Scientist: Our antibody Fv covers a patch of helix and neighboring loops on a CheY-like receiver domain from Robiginitalea.

The target is: MKKSIIIIDDDPLSVYMNTKLLTEALGPSEILTFELVQEALEYFASADYVPPDLVLLDINFPVMNAWDFLEALPQHNIDPETLPLVLLSSFLSPEDREKIVRYGMEQAVLIKPLKIAELLRLPLMK

The starting design is: VH: EVQLLESGGGLVQPGGSLRLSCAASGFTVSSSDMNWVRQAPGKGLEWVSSIRKGGGSTYYADSVKGRFTISRDNSKNTLYLQMNSLRAEDTAVYYCAGRPRLSVDVVWGQGTTVTVSS VL: DIQMTQSPSSLSASVGDRVTITCRSSQRISFYLNWYQQKPGKAPKLLIFVASDLKSGVPSRFRGSGSETDFTLTISGLQPEDSATYYCQQDLSSSPTFGGGTKVEIK

The two are predicted to dock like this:
């Protein structure tokens, strides 16, 4: 069966590599990509929304970041705890580490570049 | 079709100023990471400056920091490089280059020549 | 800024040869490595992105490999039109710096 995957990342090269890795590892996938958190929120609020099997969310956005995305989801009647959300980061600031704990995301964070073996070992993927 | 076209190069004396323009067609400058790259005669490629998509954070090579300013005008879909306090070592062909939204490709202009001499 | 060290600075080879160009970054850059080809008087042309993947239309005799800090461009079966200068570039950071270039000449 096709996997439904959402990638929220402003880096087209990261998106390219992650799409390639996920397709090779998970087989045929329908992948939606958003370079802006605002665009992802518009999709989540739309009539076209289909609940995903996986959401890869980059932490390091220059304007509206991953934490802004998470705080906005309830306004669109989406409970963030119901999303199969994995956070990606090249680097975790002390502020990022604090928010990871605050949102209970300690077991849903990976360091870029994405490694499929690490993704598949996450509790939410089992 | 995606295109970048530089203009504004020319001959200028040391200490002078010049503004380069890079007009984009087929994609939007404000939603793209944009760069200026230069190449002195007979030399390699040197990254000069970047402006990030979205919020527009700017970055400069140490050799030009404080003298050059990268900017963009979204209504004209155009990237700029303001070059002040020009030196002989700034003599080069200046390229603009950008990665369009959702693209792995990099688009390059044909370059504009800046010559700094007495 | 991330420093990119490219080797050799020049090489001379015959049609049909295999040539190898190396690029080393001063810090880990994952797969964020481009290879460019530049002919005199022309803008650089992207050959390879994400260290290993060929841009559409690039002949399969070009191959990129490596990750993190050590990268290689290989041309297998060198052709006359491959006479050019080749540059690596990292684009992990917002300051996407280039290697010093490798001039490839045909004997």
């Amino acid at each position: 069966m096709k996997k439904s995957i959402i990638i929220i990342d402003d880096d087209p090269l990261s998106v390219y590599m992650n799409t390639k890795l996920l397709t090779e590892a998970l087989g045929p996938s329908e992948i939606l990509t958003f370079e802006l958190v605002q665009e992802a929120l518009e999709y989540f609020a739309s009539a076209d929304y289909v609940p995903p099997d996986l959401v890869l969310l980059d932490i390091n956005f220059p304007v509206m970041n991953a934490w802004d995305f998470l705080e906005a989801l309830p306004q669109h009647n989406i409970d963030p705890e119901t999303l199969p959300l994995v956070l990606l980061s090249s680097f975790l600031s002390p502020e990022d580490r604090e928010k990871i704990v605050r949102y209970g995301m300690e077991q849903a964070v990976l360091i870029k570049p994405l490694k499929i073996a690490e993704l598949l070992r996450l509790p939410l993927m089992k | 079709e995606v295109q970048l076209l530089e203009s504004g190069g020319g001959l200028v004396q040391p200490g002078g100023s010049l503004r380069l323009s890079c007009a984009a067609s087929g994609f939007t400058v404000s939603s793209s990471d944009m760069n200026w790259v230069r190449q002195a005669p007979g030399k390699g490629l040197e990254w000069v400056s970047s402006i990030r998509k979205g919020g527009g954070s700017t970055y400069y090579a140490d050799s030009v920091k404080g003298r050059f300013t990268i900017s963009r005008d979204n209504s004209k879909n155009t990237l700029y490089l303001q070059m002040n306090s020009l030196r002989a070592e700034d003599t080069a062909v200046y390229y603009c280059a950008g990665r369009p939204r959702l693209s792995v490709d990099v688009v390059w202009g044909q370059g504009t020549t800046v010559t700094v001499s007495s | 800024d991330i420093q990119m060290t490219q080797s050799p600075s020049s090489l001379s080879a015959s049609v049909g040869d295999r040539v190898t160009i190396t690029c080393r970054s001063s810090q880990r850059i994952s797969f964020y490595l481009n290879w460019y080809q530049q002919k005199p008087g022309k803008a650089p042309k992207l050959l390879i992105f994400v260290a290993s993947d060929l841009k559409s239309g690039v002949p399969s005799r070009f191959r990129g490999s490596g990750s993190e800090t050590d990268f290689t461009l290989t041309i297998s079966g060198l052709q006359p039109e491959d006479s050019a200068t080749y540059y690596c570039q990292q684009d992990l950071s917002s300051s996407p710096t280039f290697g010093g270039g490798t001039k490839v000449e045909i004997k």

What does that surface offer?

Colleague: Numbering sequentially along each chain, a target helix presents Pro12, Leu13, Tyr16 and Met17, a largely hydrophobic face, with Lys20 further along. Nearby lie its acidic Asp10, Asp11, Glu35 and Glu39. All structures and binding outcomes here come from computation, not measurement.

Scientist: The first round is light-chain Phe31Leu, replacing a ring that rests on target Leu13, Met17 and Pro113. What happens?

Colleague: Computed binding goes down sharply, and no reliable pose emerges. Leucine is hydrophobic too, but probably cannot cover the same breadth of surface. The starting design stays.

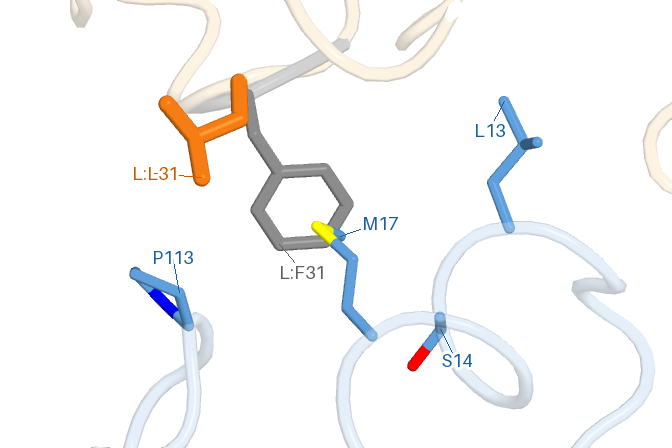
Light-chain Phe31Leu near target Leu13, Met17 and Pro113, with the old side chain gray, the new one orange and target residues blue. These views use one predicted model apiece and draw its polar contacts as dashes; the text counts only contacts that most of the models share.

Scientist: What about heavy-chain Gly55Ile, where glycine grazes target Val63?

Colleague: Predicted binding is improved, making this the best design so far. Isoleucine packs against Val63, plausibly burying nonpolar surface that glycine leaves exposed.

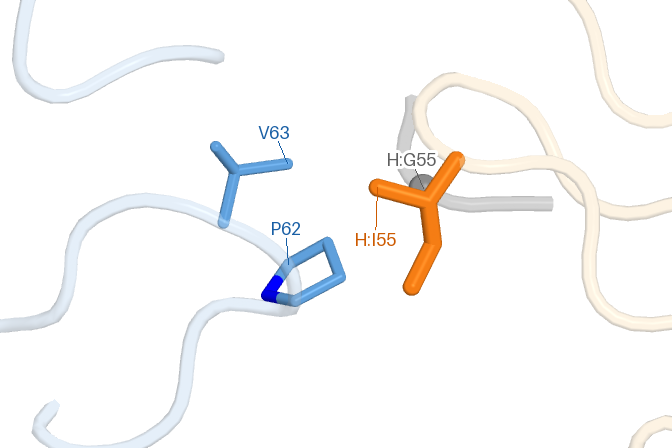
Heavy-chain Gly55Ile beside target Pro62 and Val63.

Scientist: Light-chain Ser30 only brushes target Pro113. How does Ser30Lys fare?

Colleague: It is expected to hurt, so serine stays. Lysine gains a hydrogen bond to target Ser90, which doesn't explain the decline. Perhaps its positive charge sits poorly near target Lys112.

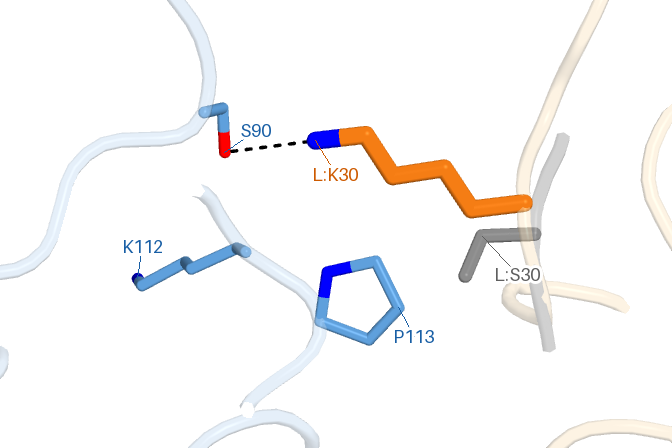
Light-chain Ser30Lys near target Ser90, Lys112 and Pro113.

Scientist: And light-chain Phe31Met, with the ring now contacting target Leu13 and Met17?

Colleague: That is computed to be strongly unfavorable, and we keep phenylalanine. The complex has no dependable model. A flexible chain is presumably a poor substitute for a flat, rigid ring.

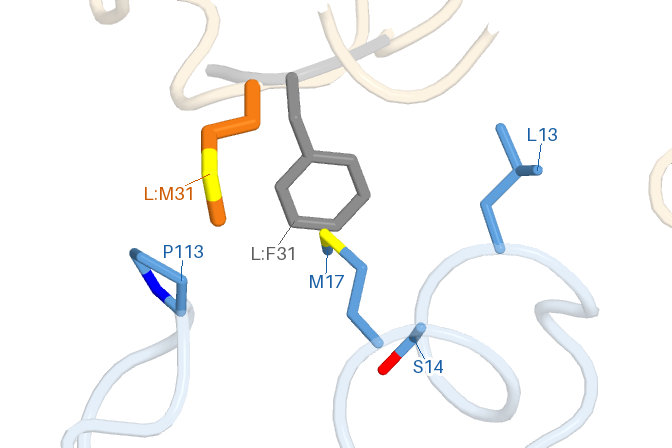
Light-chain Phe31Met near target Leu13, Met17 and Pro113.

Scientist: Next come heavy-chain Ile55Leu and light-chain Phe49Leu and Val50Asn together. On the target, the old residues touch Val63, Tyr16, and the Leu13, Tyr16 and Met17 cluster, respectively. The result?

Colleague: Predicted binding is greatly reduced, the pose becomes uncertain, and none is kept. Polar asparagine against a hydrophobic cluster is a reasonable suspect, but either leucine could contribute.

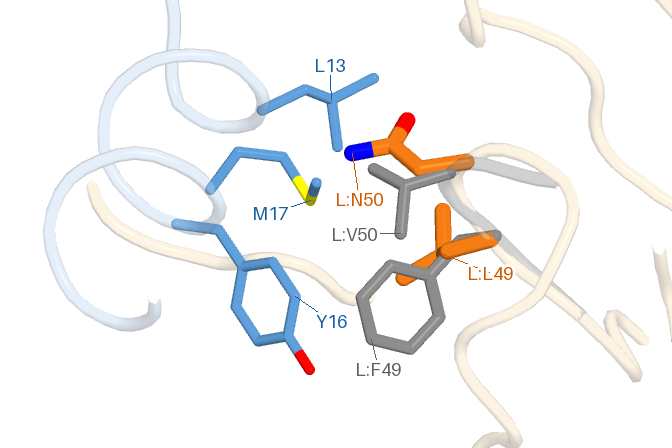
Light-chain Val50Asn and Phe49Leu near target Leu13, Tyr16 and Met17, with the variant overlaid on the earlier pose.

Scientist: What does light-chain Asp91Asn do, given that aspartate hardly reaches target Leu13?

Colleague: Predicted binding is essentially unchanged, so aspartate remains. Asparagine makes the same marginal contact, suggesting that charge matters little at this side-chain length.

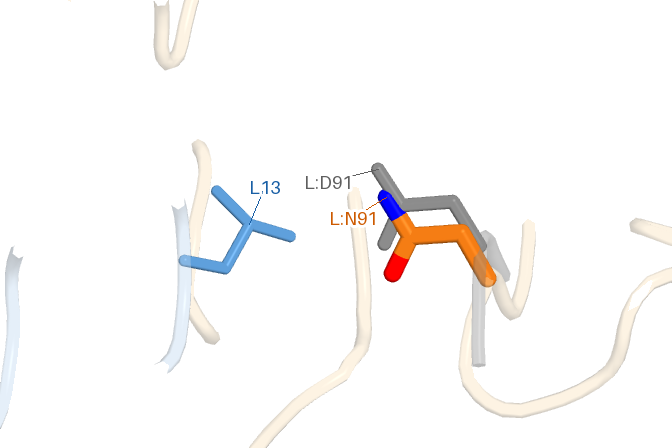
Light-chain Asp91Asn beside target Leu13.

Scientist: Light-chain Tyr32 hydrogen-bonds to target Asp11 and lies against both Asp11 and Leu13. What follows from Tyr32Asn?

Colleague: Computed binding goes down steeply, with no trustworthy pose, and tyrosine stays. Asparagine can form hydrogen bonds, but likely lacks the reach and ring surface to serve both neighbors.

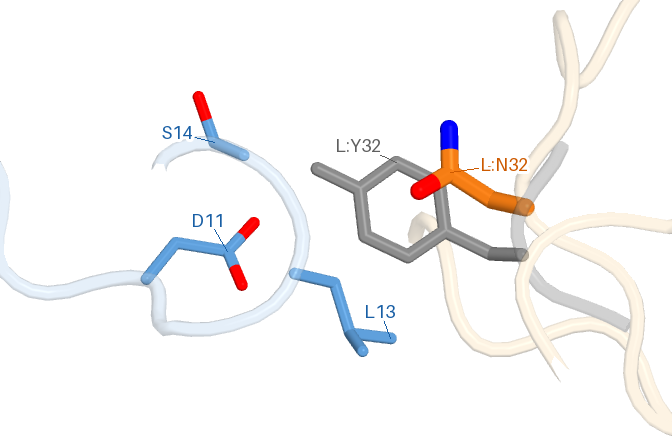
Light-chain Tyr32Asn near target Asp11, Leu13 and Ser14.

Scientist: And heavy-chain Gly54Tyr, where glycine has no consistent target contact?

Colleague: This mutation is expected to help, and it joins the best design so far. Tyrosine hydrogen-bonds to target Glu35 and packs against Glu35, Leu36 and Pro62, while heavy-chain Leu102 picks up target Thr33. A ring with a polar tip seems well suited to this mixed surface.

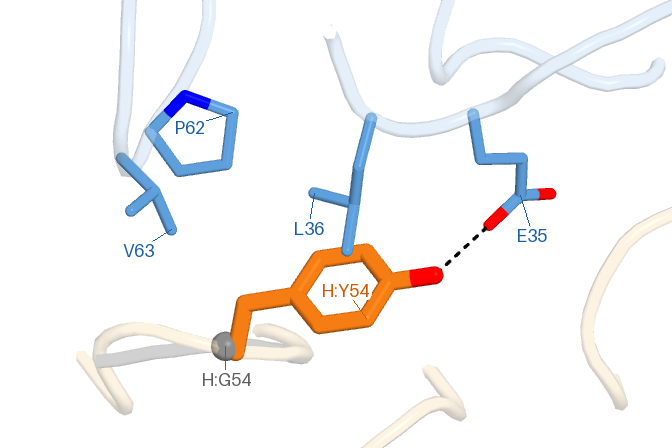
Heavy-chain Gly54Tyr among target Glu35, Leu36, Pro62 and Val63.

Scientist: This round combines heavy-chain Leu102Asn with light-chain Asp91Glu and Ser94Asp. Leu102 lies against target Thr33 and Glu35, with a backbone hydrogen bond to Glu35. Asp91 skims target Leu13, and Ser94 makes no lasting contact. How do they do?

Colleague: Computed binding goes up, and all three carry forward. Heavy-chain Asn102 keeps the backbone bond but loses the packing, while heavy-chain Arg101 gains packing on Glu35. Light-chain Glu91 now rests against Leu13, and Asp94 stays clear of the target. Glutamate's extra reach may help, but no mutation can be credited alone.

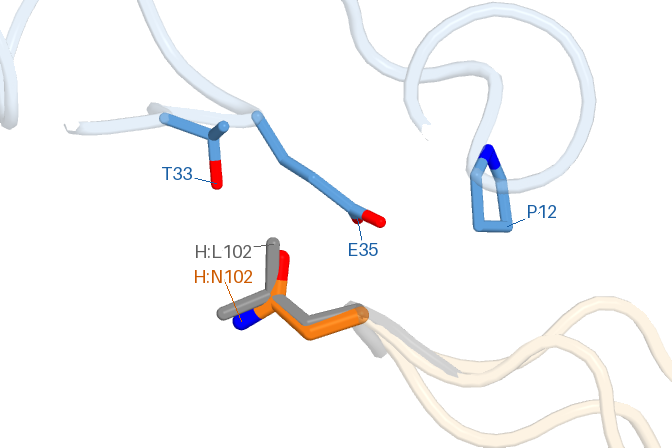
Heavy-chain Leu102Asn near target Pro12, Thr33 and Glu35.

Scientist: With light-chain Glu91 against target Leu13, what about Glu91Met?

Colleague: Predicted binding is reduced, so glutamate stays. Methionine also packs on Leu13, leaving the contacts no guide to the difference. Extra hydrophobicity is apparently not enough.

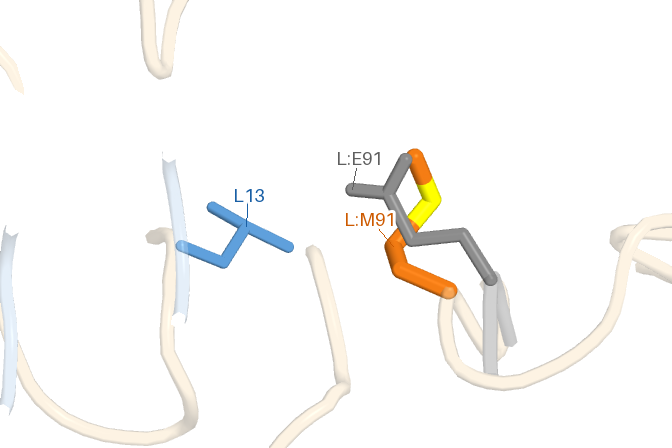
Light-chain Glu91Met beside target Leu13.

Scientist: And light-chain Ser30Thr, at that faint contact with target Pro113?

Colleague: Computed binding hardly moves, and serine is retained. Threonine touches Pro113 just as lightly, so its added methyl group probably finds little to do.

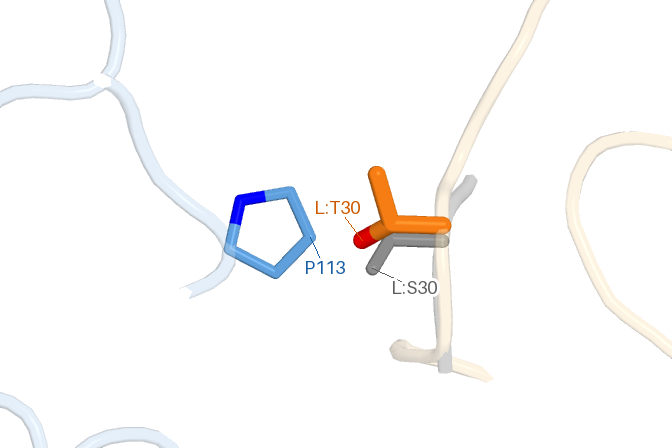
Light-chain Ser30Thr beside target Pro113.

Scientist: Now take heavy-chain Asn102Leu and Ser103Gln with light-chain Val50Ile. Asn102 has its backbone bond to target Glu35, Ser103 grazes target Pro12, and Val50 meets target Leu13, Tyr16 and Met17. What is predicted?

Colleague: The combination is computed to be unfavorable and is dropped. Leucine keeps the bond and regains packing on target Thr33 and Glu35, while the other two retain their predecessors' contacts. Nothing there explains the loss or singles out a cause.

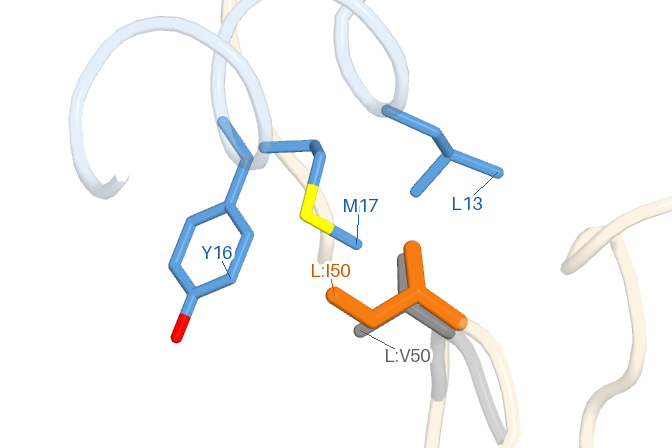
Light-chain Val50Ile near target Leu13, Tyr16 and Met17.

Scientist: What about heavy-chain Tyr54Lys with light-chain Asp53Trp and Glu91Trp? Tyr54 bonds to target Glu35 and covers Glu35 and Leu36. Asp53 touches and hydrogen-bonds to target Tyr16 and forms a salt bridge with Lys20, while Glu91 contacts target Leu13.

Colleague: They are expected to hurt badly, and the best design so far stands. No convincing pose is found. Losing the tyrosine ring, removing the salt bridge or crowding in two tryptophans could each be responsible.

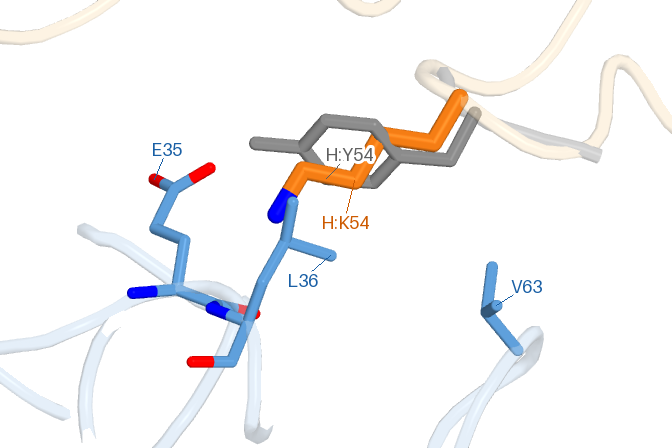
Heavy-chain Tyr54Lys near target Glu35, Leu36 and Val63, with the variant overlaid on the earlier pose.

Scientist: How does light-chain Phe31Ile fare in place of the ring on target Leu13 and Met17?

Colleague: Computed binding goes down, so phenylalanine stays. Isoleucine holds Met17 but loses Leu13, and light-chain Tyr32 stops packing on target Asp11. The ring may both span the helix face and position its neighbor.

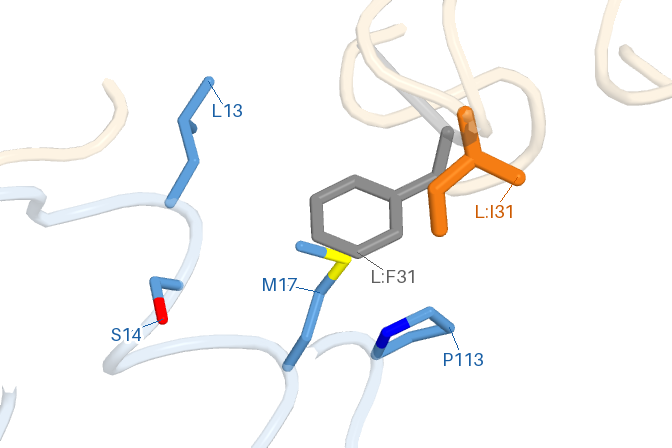
Light-chain Phe31Ile near target Leu13, Met17 and Pro113.

Scientist: Which design is best overall?

Colleague: The one with heavy-chain Gly54Tyr, Gly55Ile and Leu102Asn plus light-chain Asp91Glu and Ser94Asp. Its predicted binding is greatly improved over the start, with a confidently modelled interface in which heavy-chain Ile55 now rests on target Pro62.

Its sequence is: VH: EVQLLESGGGLVQPGGSLRLSCAASGFTVSSSDMNWVRQAPGKGLEWVSSIRKYIGSTYYADSVKGRFTISRDNSKNTLYLQMNSLRAEDTAVYYCAGRPRNSVDVVWGQGTTVTVSS VL: DIQMTQSPSSLSASVGDRVTITCRSSQRISFYLNWYQQKPGKAPKLLIFVASDLKSGVPSRFRGSGSETDFTLTISGLQPEDSATYYCQQELSDSPTFGGGTKVEIK

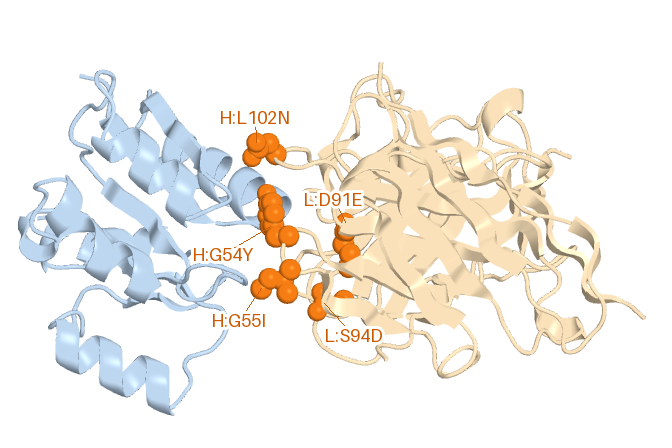
The final complex, with the target pale blue, the binder pale orange and side chains that differ from the start as orange spheres.

Scientist: So what does this target want from a binder?

Colleague: The predictions favor aromatic rings at light-chain 31 and 32: phenylalanine across target Leu13 and Met17, and tyrosine reaching Asp11. They also favor heavy-chain tyrosine at 54 and isoleucine at 55 against the target loops bearing Glu35 and Pro62.

Other contacts persist without being tested singly. Light-chain Phe49, Val50 and Glu91 and heavy-chain Arg99 and Val104 cover the helix face. Heavy-chain Arg52, Lys53 and Arg101 pair with target Asp10, Glu35 and Glu39, heavy-chain residue 102 bonds to Glu35 through its backbone, and light-chain Asp53 pairs with target Lys20.

The predictions argue against giving up the rings at light-chain 31 and 32, or placing lysine at light-chain 30 or methionine at light-chain 91. More tentatively, they discourage polar residues at light-chain 50 and tryptophans at light-chain 53 and 91.